# Fitting a nanobody to a Vibrio helix-turn-helix protein

A lysine projects from a loop in the target, a helix-turn-helix protein from Vibrio, and meets both an acidic and a basic side chain of the starting nanobody. Nearby, loop and helix residues offer a largely hydrophobic surface. Every structure and binding effect here comes from computation, not experiment.

Target sequence: MTKKELHIYLMKEIMNTFSLIPKKAKQKEIAKILGISQPRVSELSRPEEFHYKFSIDKLLSLMEILNLQTSMKVLKGNSRKEVRKQIEELRGE

Starting nanobody: EVQLVESGGGLVQAGGSLRLSCVASGIFFFTGIYAWYRQPPGNERDWVATIFLELILYADSVKGRFTVSRDNAKNTLYLQMNSLEPEDTATYYCWDIRKPIWGQGTLVTVSS

Modelled complex:
């Protein structure tokens, strides 16, 4: 998983929390919950475009507000094939 | 694991009021995403309201008549139902959206 892919993944998980609510929450309401501005929520909703605007530290702080938990596994395989296979399993590919 | 138990249902006349309670057990109640659903007789469950931190959302059919609140010290959600109509007759459920388990619910019957 590249740094870009990790940013995009975390931004999607943050916004997915609000998609669980049957009625679509307005961006200003999401902004109030996350403690950020409404334009920042708009950027969160477009991770492929705005991933570079959010540090990992910031994304983890937002996940903490939402009580989202992460686990990470650092792969130390003996071959590039083993590393690639494990990355694909973590991505669900 | 969070367990949710609904209570406060009963028979009420149209135009009346009723307050439902949902008692939660377990950890992380403050940060949970909780919802009220209702299932009219012979029909599928309909979303009524959601509470998540400061965010409270209502279905259009109940907006202005129903109010959700919570008491974190008692791990309890409330649904205050005012100006009840016969169409509000249903079994009411509280639900943790991140959990797949429904409780027994509490029956509300609104007579004309």
């Amino acid at each position: 998983m590249t740094k870009k892919e990790l940013h995009i993944y975390l931004m999607k998980e943050i916004m997915n929390t609000f998609s669980l609510i049957p009625k679509k929450a307005k961006q200003k309401e999401i902004a109030k919950i996350l403690g950020i501005s409404q334009p920042r929520v708009s950027e969160l909703s477009r991770p492929e475009e705005f991933h570079y605007k959010f540090s990992i530290d910031k994304l983890l702080s937002l996940m903490e507000i939402l009580n989202l938990q992460t686990s990470m596994k650092v792969l130390k395989g003996n071959s590039r094939k083993e590393v690639r296979k494990q990355i694909e399993e973590l991505r669900g590919e | 694991e969070v367990q949710l138990v609904e209570s406060g249902g009963g028979l009420v006349q149209a135009g009346g009021s009723l307050r439902l309670s949902c008692v939660a057990s377990g950890i992380f109640f403050f940060t949970g995403i909780y919802a009220w659903y209702r299932q009219p007789p012979g029909n599928e469950r309909d979303w009524v309201a959601t509470i998540f931190l400061e965010l409270i959302l209502y279905a259009d059919s109940v907006k202005g008549r129903f109010t959700v609140s919570r008491d974190n010290a008692k791990n309890t959600l409330y649904l205050q139902m005012n100006s009840l109509e016969p169409e509000d007759t249903a079994t009411y459920y509280c639900w943790d959206i991140r959990k797949p388990i429904w409780g027994q619910g509490t029956l509300v019957t609104v007579s004309s």

Numbering is sequential along each chain, not by an antibody scheme. Substitutions are always in the binder, whose variable loops are CDR1, CDR2 and CDR3. Each round modifies the running best, initially the starting nanobody.

## Round 1

Problem: Is the CDR2 variant F52L predicted to be the better binder?

Solution: Yes, predicted better. F52 rests against target T17, F18 and L66. Leucine keeps F18 and trades the others for target I33, while binder L57 gains target I21. A smaller hydrophobic side chain may let the loop settle closer. F52L is carried forward.

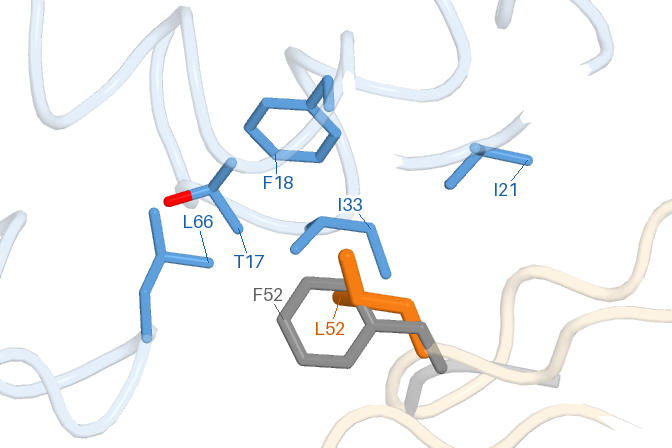
F52L near target T17, F18, I21, I33 and L66, with the old side chain gray, the new orange and the target blue. Throughout, dashed lines are the polar contacts of just the one model drawn; some don't hold up in repeat predictions, and the text doesn't count them.

## Round 2

Problem: Do I33V in CDR1 and L53F and L57F in CDR2 enhance predicted affinity?

Solution: No, it is greatly diminished. Previously, binder I33 grazes target T17, L53 meets target I33, and L57 meets target I21 and A25. The variant has no reliable pose. Aromatic rings may crowd the leucine sites, but no substitution is isolated.

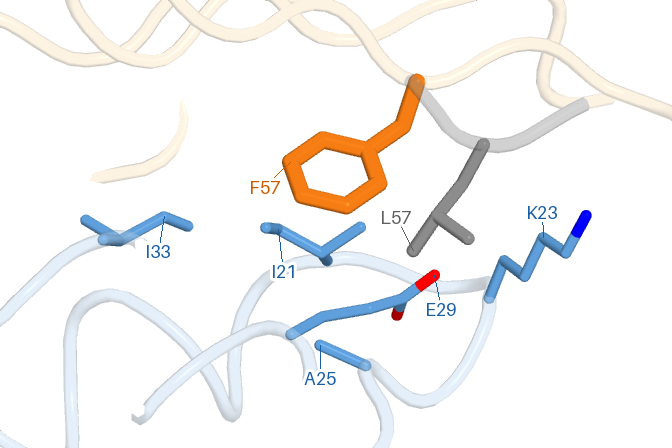
L57F beside target I21, K23, A25, E29 and I33.

## Round 3

Problem: True or false: G32V in CDR1 with L57I in CDR2 strengthens modelled binding.

Solution: False; modelled binding weakens. G32 has no stable contact to lose, while L57 lies against target I21 and A25. Both replacements branch near the backbone, which can restrict a loop, but the variant's uncertain placement leaves the cause open.

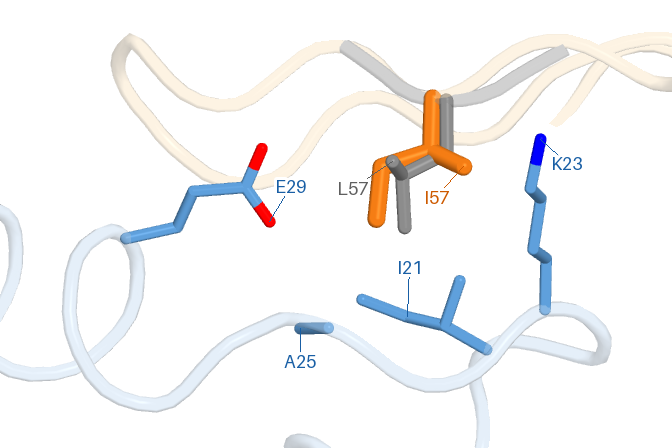
L57I beside target I21, K23, A25 and E29.

## Round 4

Problem: With F28L in CDR1 and L53T and Y58F in CDR2, should we expect binding to hold, rise or fall?

Solution: It is likely to fall sharply, and no dependable pose emerges. Beforehand, F28 makes no lasting contact and Y58 only brushes target K23. Smaller, more polar threonine may cover target I33 less well than L53 does, though the other substitutions could contribute.

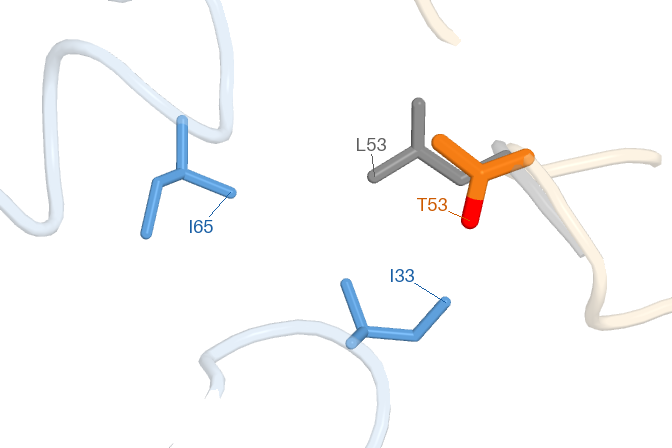
L53T near target I33 and I65, with the variant overlaid on the earlier pose.

## Round 5

Problem: Is the CDR2 variant L53E, E54G, L55M predicted to bind better?

Solution: No, predicted far worse, with no trustworthy placement. All three original residues touch target I33, and L55 also reaches target E29. Putting charge beside a hydrophobic residue and removing a neighbouring side chain plausibly disrupts this patch.

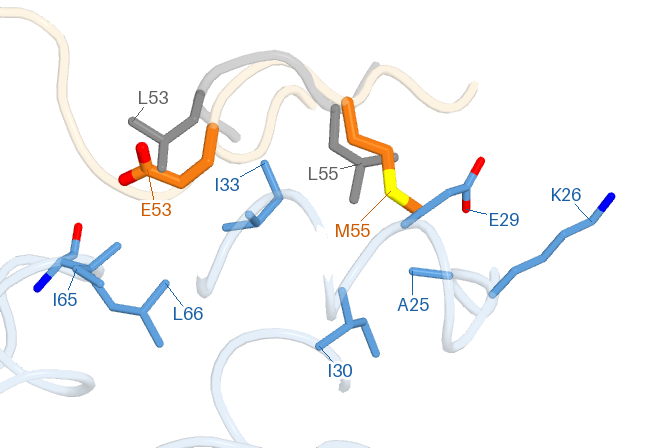
L55M and L53E near target E29, I33, I65 and L66, with the variant overlaid on the earlier pose.

## Round 6

Problem: Do G32V and Y34M in CDR1 enhance computed affinity?

Solution: No, it is greatly diminished, and the pose is uncertain. Neither original residue touches the target consistently, so lost contacts offer no explanation. The nanobody's own shape may be affected.

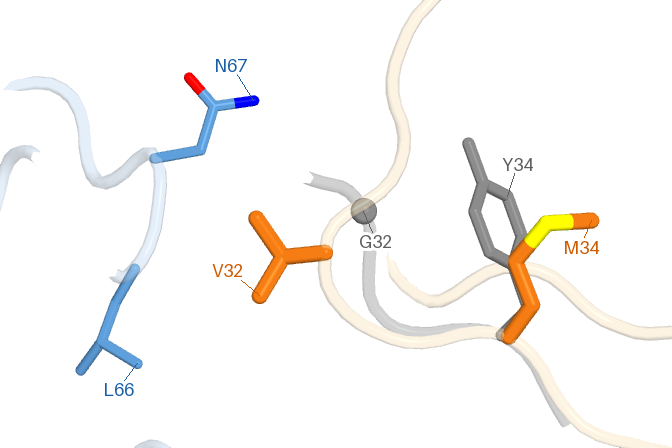
G32V and Y34M with target L66 and N67.

## Round 7

Problem: True or false: G32V and L57I, joined by I97V in CDR3, strengthen predicted binding.

Solution: True, predicted binding improves. V32 reaches target L66 and N67, which glycine does not. I57 keeps target I21 and A25 and adds K23, while V97 retains L20. Binder L52 gains target I21, although T31 loses its contact and hydrogen bond with target N67.

Only I97V separates this variant from round 3, so it matters in this combination, though its unchanged partner does not reveal why. All three substitutions are carried forward.

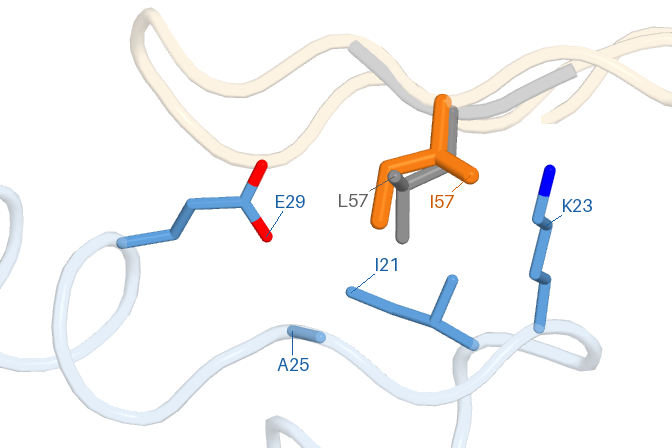
L57I beside target I21, K23, A25 and E29.

## Round 8

Problem: Is L52H in CDR2 expected to keep, gain or lose binding?

Solution: It is likely to lose a great deal. L52 sits against target F18 and I21, whereas the histidine variant cannot be placed with confidence. Since both phenylalanine and leucine fit here, polarity is a likelier obstacle than ring shape.

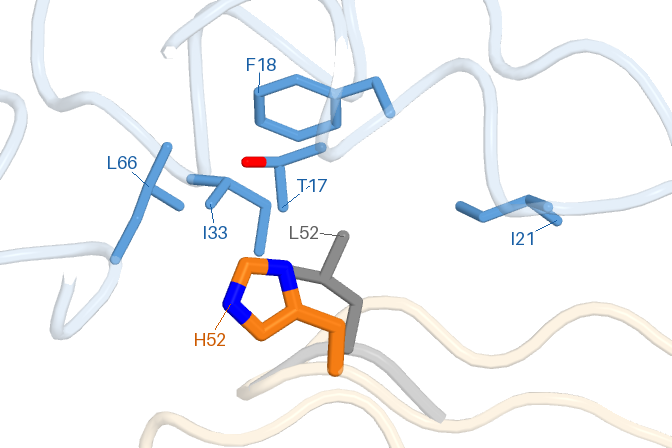
L52H near target T17, F18, I21, I33 and L66, with the variant overlaid on the earlier pose.

## Round 9

Problem: Is the CDR1 variant F29S predicted to be the better binder?

Solution: No, predicted comparable. Neither phenylalanine nor serine engages the target steadily, which probably explains the tolerance. The running best keeps F29.

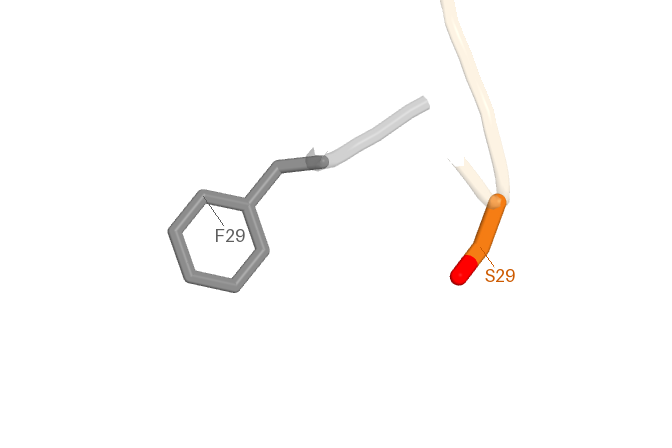
F29S, with the old binder overlaid on the new pose and no target residue close enough to draw.

## Round 10

Problem: Do F30R and I33V in CDR1 enhance modelled affinity?

Solution: No, it is greatly diminished. R30 preserves the backbone hydrogen bond from F30 to target N67. Binder I33 lightly touches target T17, L20 and I21, while the shorter valine grazes only T17. These slight changes do not readily explain so large a drop.

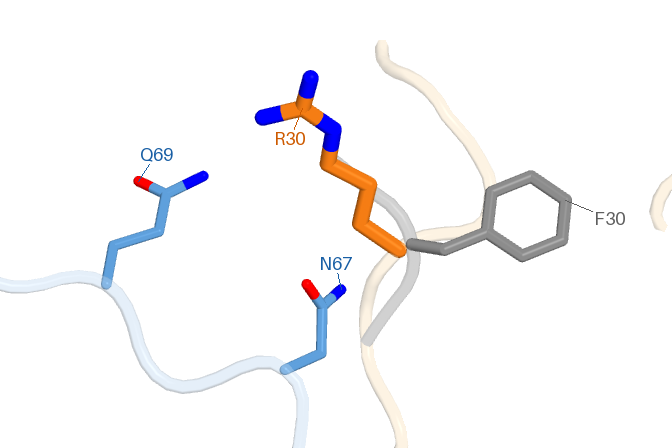
F30R near target N67 and Q69.

## Round 11

Problem: True or false: F29A in CDR1, L55Y in CDR2 and R98Y in CDR3 strengthen computed binding.

Solution: False; computed binding is much weaker, without a credible pose. F29 has no regular partner, but L55 meets target E29 and I33. R98 hydrogen-bonds to target T17 and the L66 backbone and leans on L68. Either rigid tyrosine might fit poorly.

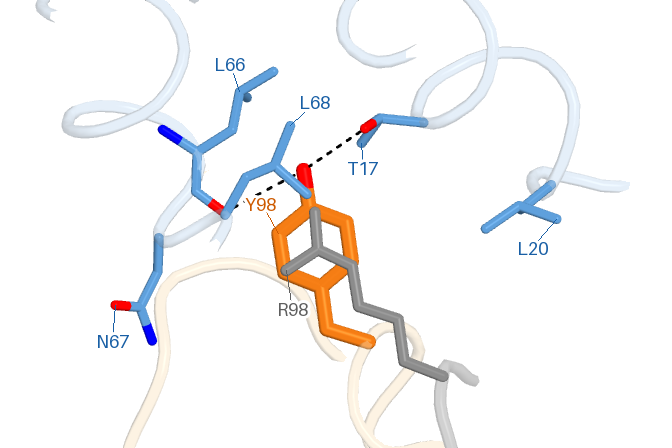
R98Y near target T17, L20, L66, N67 and L68.

## Round 12

Problem: What is expected of binding with L52N in CDR2 and R98T in CDR3?

Solution: A large loss is likely, and the pose is unresolved. Asparagine brings polarity to the position facing target F18 and I21, echoing round 8. Threonine is probably too short to reproduce arginine's hydrogen bonds. Their effects cannot be separated.

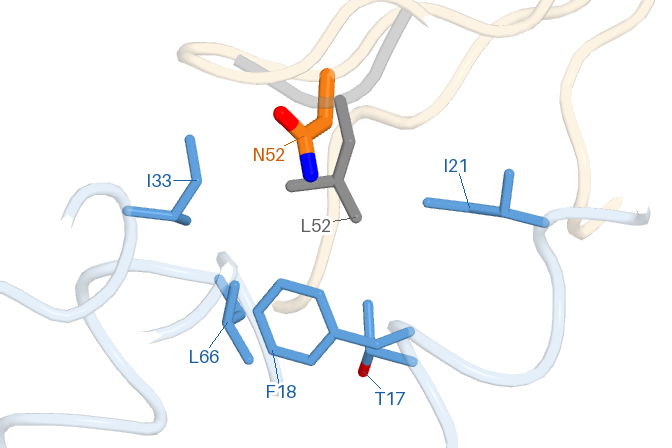
L52N near target T17, F18, I21, I33 and L66, with the variant overlaid on the earlier pose.

## Round 13

Problem: Is the variant with F30L in CDR1 and L52T and I57V in CDR2 predicted to bind better?

Solution: No, predicted far worse, with no reliable docking position. F30 bonds to target N67 through its backbone, which leucine could also do. Shortening both L52 and I57 may leave gaps around target F18, I21, K23 and A25.

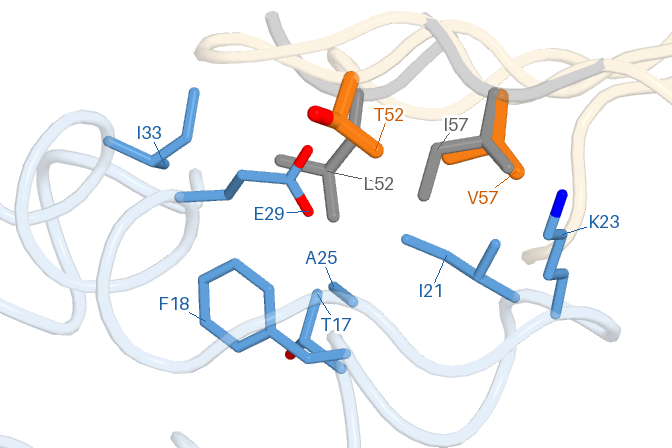
I57V and L52T near target F18, I21, K23 and A25, with the variant overlaid on the earlier pose.

## Round 14

Problem: Do F30R and T31S in CDR1 enhance predicted affinity?

Solution: Yes, it is enhanced. Position 30 keeps its backbone hydrogen bond to target N67, and neither T31 nor S31 makes steady contact, so the contacts leave the gain unexplained. Arginine is evidently acceptable here, casting suspicion on I33V in round 10. Both substitutions are carried forward.

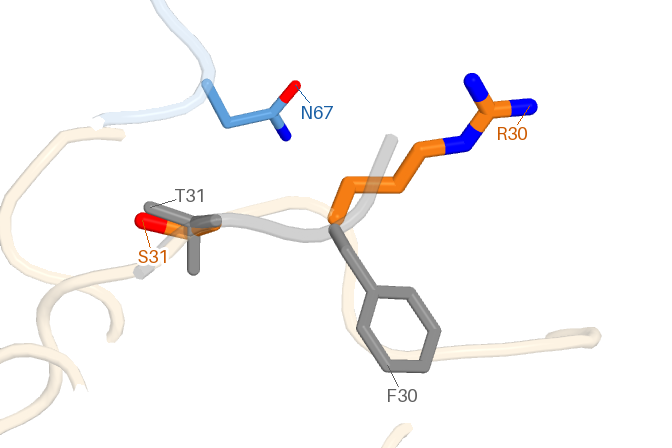
F30R and T31S with target N67.

## Round 15

Problem: True or false: L55W in CDR2 strengthens modelled binding.

Solution: False; modelled binding becomes much weaker. Tryptophan keeps target E29 and I33 and adds I21 and A25. However, binder L53 loses target I33, and I57 loses target A25. The bulky ring appears to gain contacts by displacing its neighbours.

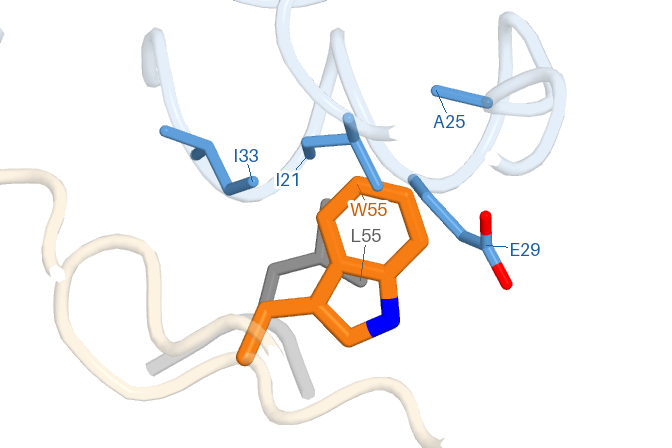
L55W against target I21, A25, E29 and I33.

## Round 16

Problem: Should R98Q in CDR3 be expected to keep, gain or lose binding?

Solution: It is likely to keep it. Arginine's hydrogen bonds to target T17 and the L66 backbone, and its packing with L68, give way to faint contacts with those residues. The bonds may contribute little overall, perhaps because water competes for them. R98 stays.

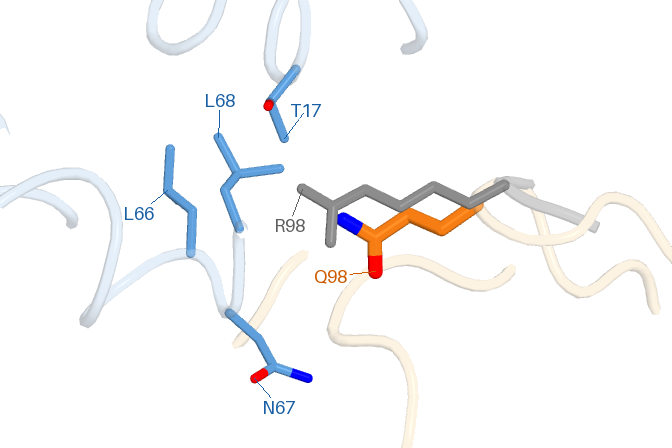
R98Q near target T17, L66, N67 and L68.

## Round 17

Problem: Is the CDR3 variant P100K predicted to be the better binder?

Solution: Yes, predicted better. Neither residue has a persistent target contact. Replacing proline could relax the loop, and lysine adds positive charge, but both explanations are conjecture. P100K is carried forward.

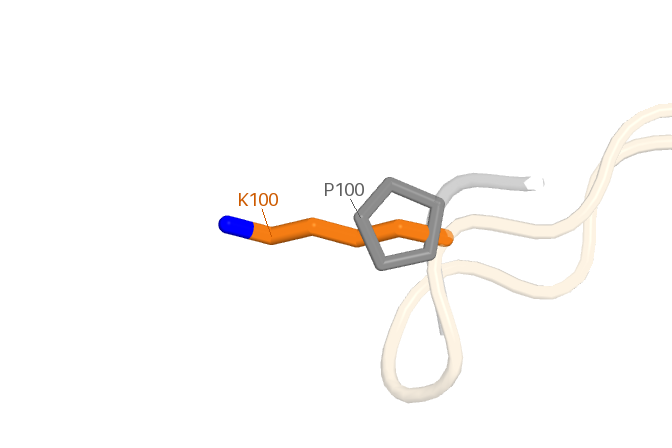
P100K, with no target residue close enough to draw.

## Round 18

Problem: Do L53H and I57V in CDR2 and V97R in CDR3 enhance computed affinity?

Solution: No, it is greatly diminished. L53 lies against target I33 and I65; histidine keeps I33 and hydrogen-bonds to the I65 backbone. V57 retains target I21 but loses K23 and A25, and R97 still meets L20. Binder T50, L52 and L55 gain target P22, I33 and I21, respectively. Lost coverage and added polarity on hydrophobic surfaces may outweigh these gains.

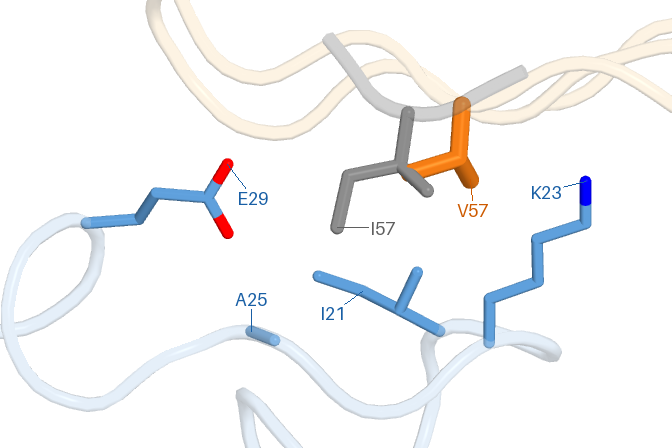
I57V near target I21, K23, A25 and E29.

## What this target wants

The overall best comes from round 17 and carries F30R, T31S, G32V, F52L, L57I, I97V and P100K. It is predicted to bind far better than the start, with a confidently modelled interface.

Final nanobody: EVQLVESGGGLVQAGGSLRLSCVASGIFFRSVIYAWYRQPPGNERDWVATILLELIIYADSVKGRFTVSRDNAKNTLYLQMNSLEPEDTATYYCWDVRKKIWGQGTLVTVSS

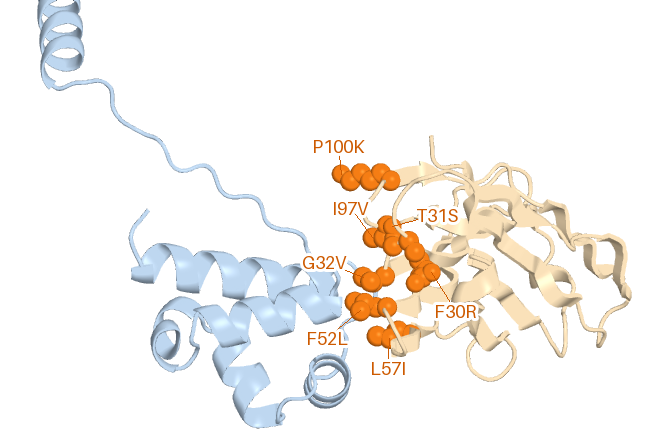
The final complex, with the target pale blue, the binder pale orange and side chains differing from the start as orange spheres.

The predictions favor medium-sized aliphatic side chains in CDR2: L52 against target T17 and F18, L53 against I33 and I65, L55 against E29 and I33, and I57 against I21, K23 and A25. Alongside these, small hydrophobic V32 and V97 cover target L66 and L20.

Binder W47 rests against target P22 and K23, and D60 forms a salt bridge with K23 despite the like charge of binder K63 nearby, though none of these positions is varied. Position 30 bonds to target N67 through its backbone. R98 hydrogen-bonds around target T17, L66 and N67, but glutamine scores comparably in the predictions, as does serine at position 29.

The predictions most clearly disfavor histidine at binder position 52 and tryptophan at 55. Combined substitutions also suggest avoiding polar residues at 52 and 53 and shortening binder I33 or I57. Throughout, they favor a loop whose side chains fit together over one that merely adds contacts.